# Editing a minibinder against a PocR domain protein

The target was a PocR domain-containing protein from Pseudodesulfovibrio, possibly a single domain of it. The site spanned helices, strands and loops, with acidic side chains lying alongside nonpolar ones.

Target sequence: MKMTDLMPMGKWLELEKDLHEKYHINAEVVEEDGKRVTNRRLWCNSLCKAIRESDKGVGGICAPAGQEFVRLTREERLPFVEECDLGLAKISVPVIVNGELVGAVGGCGPLPEGNELEDFMVQATMGMEEEEVCQLAETIPTISQEKLKEMQTYIEEKVAAIVASV

The starting minibinder, 82 residues long: SRAEIERQLQDTLNQIVPNGRAIRAIRRRMRKRHAASAANGGADAPEVEELDAPDEPEIAPLQARIEPLLAIGKRLWRMLRQ

Computed backbone of the complex, before any changes:
């Protein structure tokens, strides 16, 4: 079963936009293997945009973190919030239909209150000076633990409604 | 050579990442245990600082492994900037 068997891509795009606007995240709907369902990204910050637009950034940071989240989603089979390898929040809400893991709804990008960005990893991977990394990082929204829990609940409710309509 | 230093830096980063992930996995398990205790009418959930305490017996060895790797990585990065 594919995520597009549950809803058309246009509806997944609407959900991604809703999450981006409501929670200021890089919203992301993925298949079970972590491949994105949609082909449009709304960025919550300029650092993530710069990393994702670089082959070195994708290969050294975002793709490896994405693969770890695929593994965690398969293992947990329950919603969770964790951090990408830079310390930015990353959320996964599994989409399970009749016991089958079909994909996940979530996103990443904001910095949890109290966390520090792993700026050296960005510098070393991207070949960027500290000052440039800091300037891009100024665009990263912060997010409280309370807001992360609220977001998880909101996504769970959306996913439950989608699964119930199958 | 520059290519060799780049390889050593990547190898160093590849060693840091799994240790960071292991620390986060331990903290996630701790948060789950505390959430379960609070839901069962236990004492108030510990403050965030206690959940992330660097002295946790499982976390301290991982942090100790990461520290020299970070130092090596920063040295290699400085060599590449020259």
């Amino acid at each position: 079963m594919k995520m597009t068997d549950l809803m058309p891509m246009g509806k997944w795009l609407e959900l991604e936009k809703d999450l981006h606007e409501k929670y200021h995240i890089n919203a992301e709907v993925v298949e079970e293997d972590g491949k994105r369902v949609t082909n449009r990204r709304l960025w919550c910050n300029s650092l993530c945009k710069a990393i994702r637009e670089s082959d070195k950034g994708v290969g050294g940071i975002c793709a490896p973190a994405g693969q770890e989240f695929v593994r965690l989603t398969r293992e947990e089979r329950l919603p969770f919030v964790e951090e990408c390898d830079l310390g930015l929040a990353k959320i996964s809400v599994p989409v399970i239909v009749n016991g089958e893991l079909v994909g996940a709804v979530g996103g990443c990008g904001p910095l949890p209150e109290g966390n520090e960005l792993e700026d050296f990893m960005v510098q070393a991977t991207m070949g960027m000076e500290e000052e440039e990394v800091c300037q891009l990082a100024e665009t990263i929204p912060t997010i409280s633990q309370e807001k992360l829990k609220e977001m998880q609940t909101y996504i769970e409710e959306k996913v439950a409604a989608i699964v119930a309509s199958v | 050579s520059r290519a060799e230093i780049e390889r050593q830096l990547q190898d160093t980063l590849n060693q840091i990442v799994p240790n960071g992930r292991a620390i986060r996995a331990i903290r996630r398990r701790m948060r789950k245990r505390h959430a379960a205790s609070a839901a069962n009418g236990g004492a108030d959930a510990p403050e965030v600082e206690e959940l992330d305490a660097p002295d946790e017996p499982e976390i301290a060895p991982l942090q100790a492994r990461i520290e020299p790797l970070l130092a090596i990585g920063k040295r290699l990065w400085r060599m590449l900037r020259q």

Every structure and every effect on binding described here was predicted by computer, not measured. Each design was made from, and compared with, the best one so far, which we will call the working design.

## R21H

We begin in binder helix 1, where histidine replaced Arg21. The arginine had formed salt bridges with target Glu68 and Asp85 and a hydrogen bond to the backbone of Pro64. By the model, this design was less likely to bind. Histidine still touched both acids and hydrogen-bonded to Asp85, but probably lacked the reach and charge to stand in for arginine.

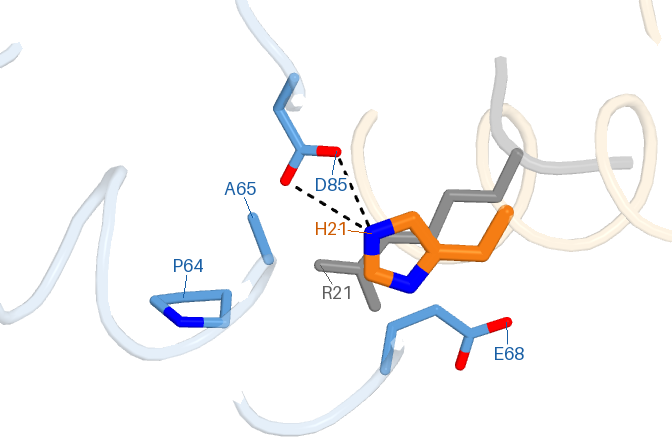
R21H is shown with the old side chain gray, the new one orange, and target Pro64, Ala65, Glu68 and Asp85 blue. Dashes in these pictures mark polar contacts in a single prediction; the text counts only contacts that most of the models share.

## L70D

Over in binder helix 3, Leu70, which only grazed target Phe120, became aspartate. The model judged binding less likely. Aspartate found no lasting contact, and binder Arg28 lost its salt bridge to target Glu76. A charge presumably suited the aromatic neighbor less well than leucine did.

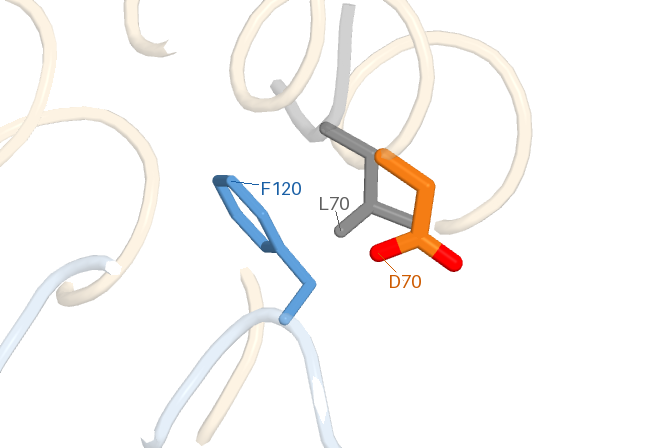
L70D is shown beside target Phe120.

## G20R and W77F

Binder Gly20, without a stable partner in helix 1, became arginine, while Trp77 in helix 3, resting on target Phe120, Gln123, Ala124 and Gly127, became phenylalanine. This pair was more likely to bind, by the model, and became the working design.

Arg20 gained a salt bridge to target Glu118, and Phe77 kept the tryptophan's contacts except Gly127. The added charge pair may have helped, or the smaller ring, but neither edit was tested alone.

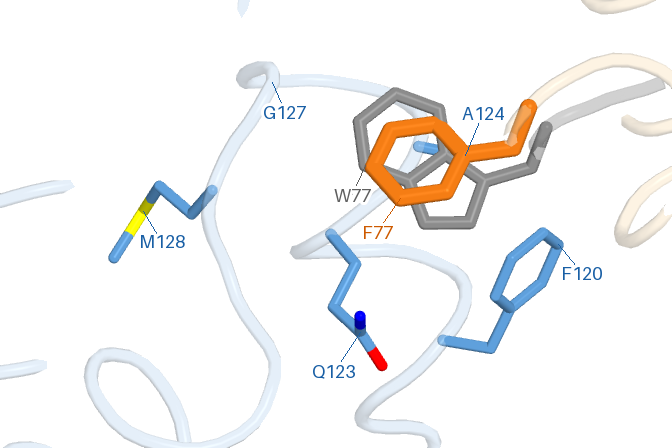
W77F is shown among target Phe120, Gln123, Ala124, Gly127 and Met128.

## L70K

Binder Leu70, by now settled against target Phe120, was changed to lysine. Binding became less likely in the model. Lysine held no lasting contact. With either charge faring poorly here, the likely requirement was a nonpolar side chain.

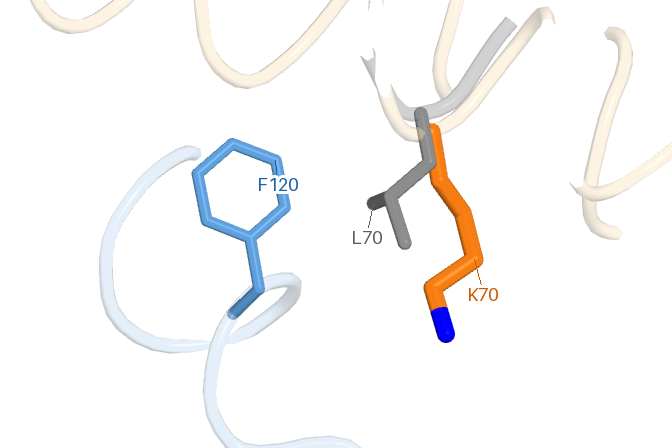
L70K appears next to target Phe120.

## L9F and K74Y

Phenylalanine replaced binder Leu9, which lay against target Ala124 from helix 1, and tyrosine replaced Lys74, which lay against target Phe120 from helix 3. The model found this design far less likely to bind. It could not place the binder reliably, so there were no contacts to interpret. Either ring, or both, might have crowded the interface.

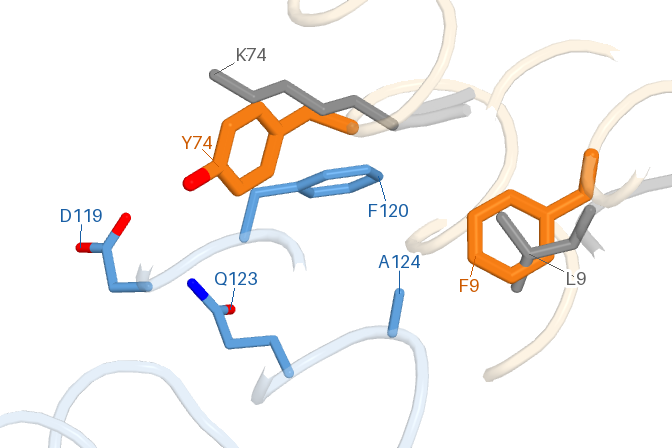
K74Y and L9F are shown with target Asp119, Phe120, Gln123 and Ala124.

## R28Y

Tyrosine took the place of binder Arg28, a helix 1 residue that leaned on target Glu82 and formed a salt bridge with it. The predicted chance of binding fell sharply. The binder shifted, and tyrosine lay against target Glu76 instead. That suggested the charge pair had helped hold the helix in position.

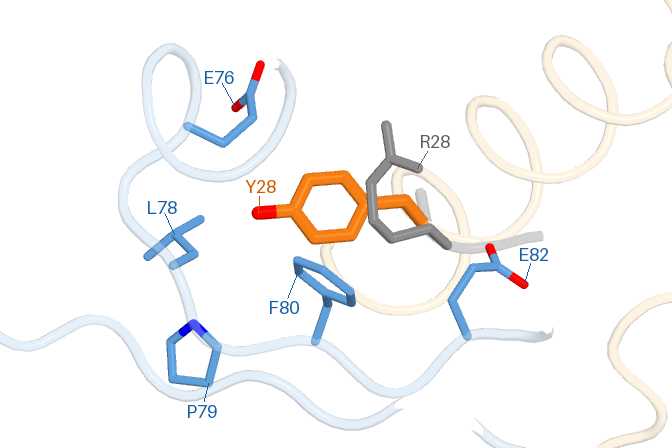
R28Y is shown near target Glu76, Phe80 and Glu82, with the old binder overlaid on the new pose.

## R20Q and R28F

Binder Arg20 and Arg28, salt-bridged to target Glu118 and Glu82 respectively, became glutamine and phenylalanine. The result was less likely to bind, according to the model.

Gln20 hydrogen-bonded to Glu118, and Phe28 reached target Val81, Gln145 and Leu148. Binder Arg24 and Arg31 also gained hydrogen bonds, to the target's Asp85 backbone and Asn115. Apparently these did not make up for the lost salt bridges, though each edit's share was unclear.

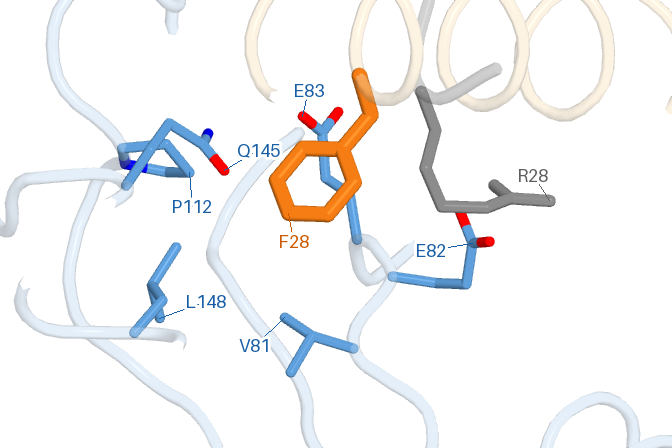
R28F is shown with target Val81, Glu82, Gln145 and Leu148.

## R24F

In helix 1, binder Arg24 touched target Glu83 and paired with its charge. Changing it to phenylalanine made binding less likely, by the model. The ring still touched Glu83, but a side chain with no charge or hydrogen-bond donor was probably a poor match for this acidic stretch.

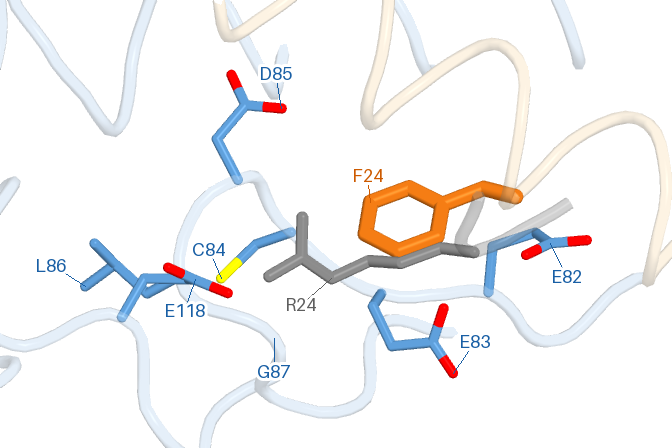
R24F appears beside the target stretch from Glu82 to Gly87.

## R24K

The same Arg24, with its salt bridge to target Glu83, was next changed to lysine. The model rated this more likely to bind, and the edit joined the working design.

Lys24 lay against target Glu82 and Glu83 and hydrogen-bonded to the backbone of Cys84. The Glu83 salt bridge went, as did binder Arg28's packing against Glu82. Perhaps the shorter side chain fitted the backbone better while keeping a positive charge among the acids.

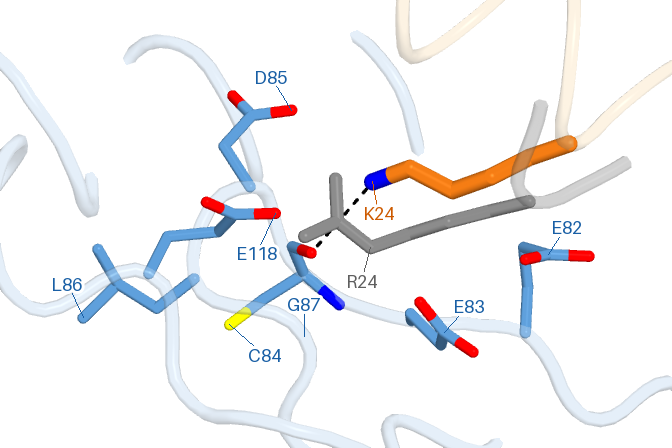
R24K is shown with target Glu82, Glu83, Cys84 and Asp85.

## R21T and K24R

Binder Arg21, which engaged target Pro64, Glu68 and Asp85, became threonine, and Lys24, which engaged target Glu82 through Cys84, returned to arginine. By the model, binding was much less likely.

Thr21 had no stable partner, while Arg24 paired with target Asp85. Binder Arg28 regained target Glu76, but Leu70 left target Phe120. Losing Arg21's network plausibly mattered, as with histidine, although the reversal at 24 probably contributed.

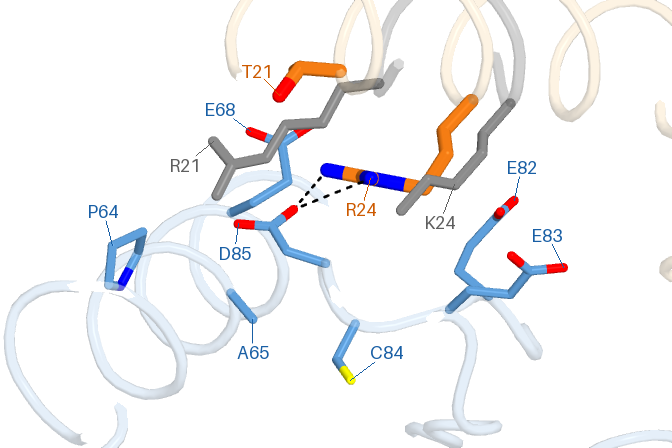
K24R and R21T are shown with target Pro64, Glu68 and Glu82 through Asp85.

## R27K

Binder Arg27, in helix 1 but without a persistent target contact, became lysine. The modelled likelihood of binding stayed about the same, and the edit was not kept. Lysine found no partner either, as might be expected outside the interface, though binder Arg28 regained its salt bridge to target Glu76.

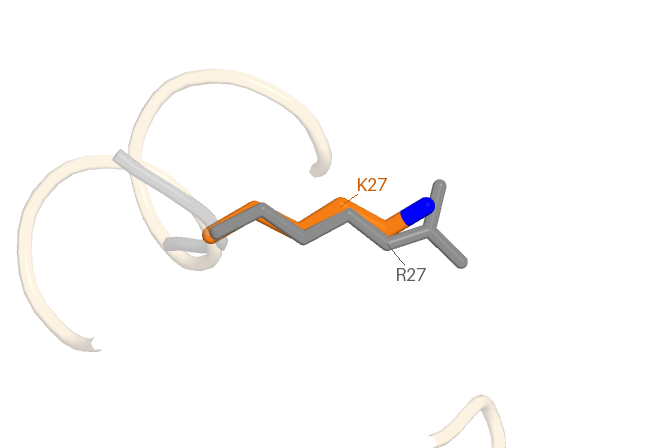
R27K is shown with no target residue near enough to draw.

## F77V and R81Q

In binder helix 3, valine replaced Phe77, which covered target Phe120, Gln123 and Ala124. Glutamine replaced Arg81, which hydrogen-bonded to the target's Gly127 backbone and paired with Glu129. Together they left the design less likely to bind in the model.

Val77 lost Gln123, and Gln81 merely brushed target Gln123, Met128 and Glu129. Reduced packing, lost polar contacts or both could have been responsible.

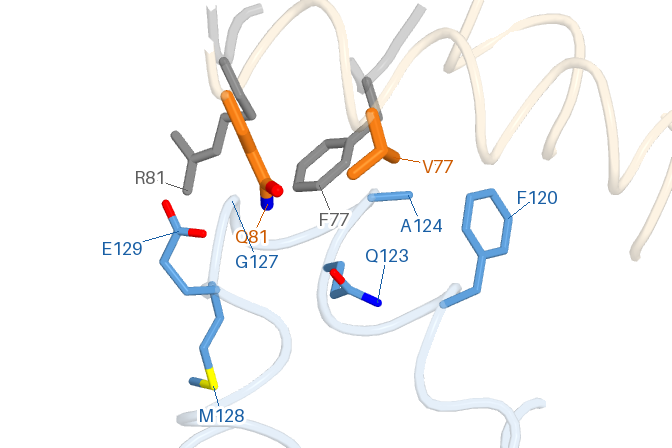
F77V and R81Q appear with target Phe120, Gln123, Ala124 and Gly127 through Glu129.

## L13M

Methionine replaced binder Leu13, which sat in helix 1 against target Met121 and Ala124. The model found binding about as likely as before, so leucine stayed. Methionine kept those contacts and added target Phe120, while binder Phe77 and Arg81 gained packing against target Gly127 and Glu129. Either nonpolar side chain seemed adequate.

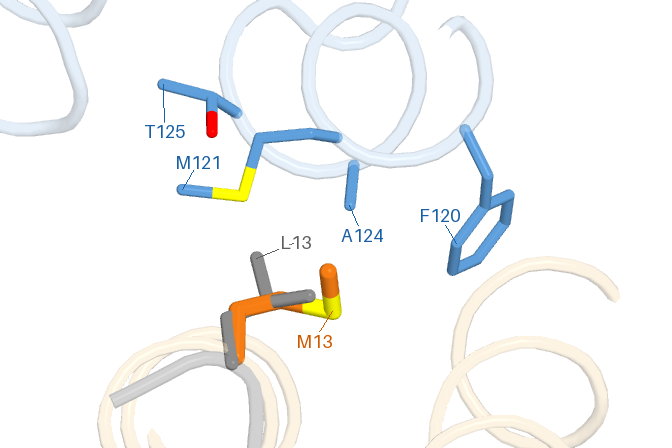
L13M is shown among target Phe120, Met121, Ala124 and Thr125.

## L9P

Binder Leu9, resting on target Ala124, became proline. This design was far less likely to bind, by the model. Proline only skimmed target Phe120 and Ala124, and binder Leu13 lost Ala124, although Arg28 picked up target Leu72. Lacking a backbone amide hydrogen, proline may have disturbed helix 1 as well as removing packing.

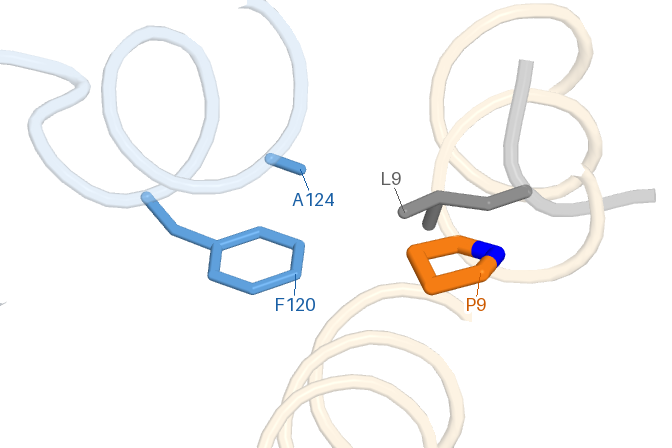
L9P is shown beside target Phe120 and Ala124.

## K24R and E49R

Arginine replaced both binder Lys24, with its hydrogen bond to target Cys84, and Glu49, which had no regular target contact from helix 2. The model put the chance of binding lower.

Arg24 hydrogen-bonded to the target's Glu83 backbone and paired with Asp85, while Arg49 found no partner. This agreed with the earlier preference for lysine at 24, though an effect of E49R could not be excluded.

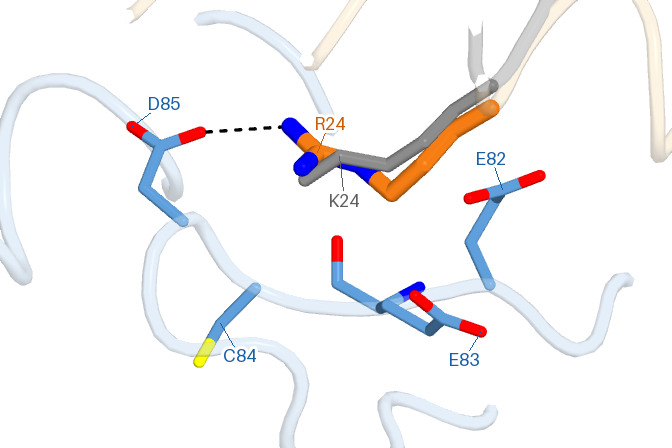
K24R appears with target Glu82, Glu83, Cys84 and Asp85.

## F77P

Proline replaced binder Phe77, whose ring lay across target Phe120, Gln123 and Ala124. Binding became much less likely in the model. Proline retained only Gln123, and new contacts elsewhere, including binder Ile16 on target Phe120, did not appear to compensate. Lost packing and strain in helix 3 were both plausible causes.

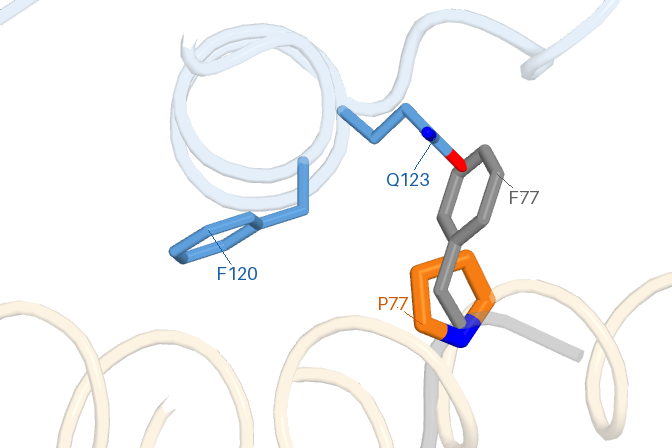
F77P is shown with target Phe120 and Gln123, the old binder superimposed on the new pose.

## V17I and R28H

In binder helix 1, Val17, lightly touching target Asp85 and Met121, became isoleucine, and Arg28, paired with target Glu82, became histidine. The model judged the design far less likely to bind.

Ile17 settled against Met121, and His28 touched target Phe80 and hydrogen-bonded to Glu76 and Glu82. Binder Lys24 and Leu70 lost their packing against target Glu82 and Phe120. The missing salt bridge at 28 was again a likely cause, but V17I was never tested separately.

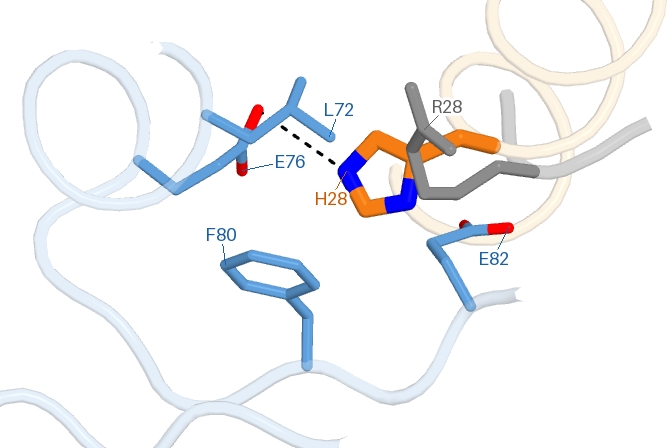
R28H is shown with target Leu72, Glu76, Phe80 and Glu82.

## The final design: G20R, R24K and W77F

The best design overall carried G20R, R24K and W77F. By the model, it was more likely to bind than the start, and its interface was predicted with confidence.

Final sequence: SRAEIERQLQDTLNQIVPNRRAIKAIRRRMRKRHAASAANGGADAPEVEELDAPDEPEIAPLQARIEPLLAIGKRLFRMLRQ

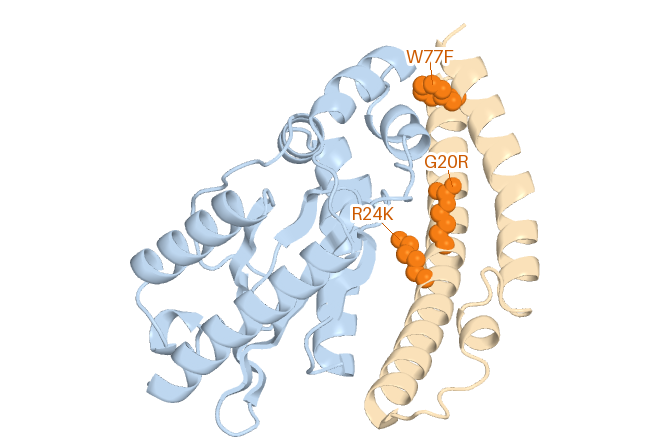
The whole final complex is shown with the target pale blue, the binder pale orange, and the G20R, R24K and W77F side chains as orange spheres.

So what did this target want? Along binder helix 1, the predictions favored positive side chains facing the target's acids: Arg21 at Glu68 and Asp85, Arg28 at Glu82, and lysine over arginine at 24, reaching the Cys84 backbone. Binder Arg20 paired with target Glu118, though its contribution was never isolated. Binder Arg31 and Lys32, never edited, paired with target Glu82 and Glu76.

Around target Phe120, Met121 and Ala124, the predictions favored nonpolar packing from binder Leu9, leucine or methionine at 13, Leu70 and an aromatic ring at 77. Binder Lys74 also lay against Phe120, and Arg81 paired with target Glu129 nearby.

The predictions argued against neutral replacements at binder positions 21, 24 and 28, a charge at 70, and proline at 9 or 77. They also disfavored aromatic rings at 9 and 74 together, and smaller side chains at 77 and 81 together.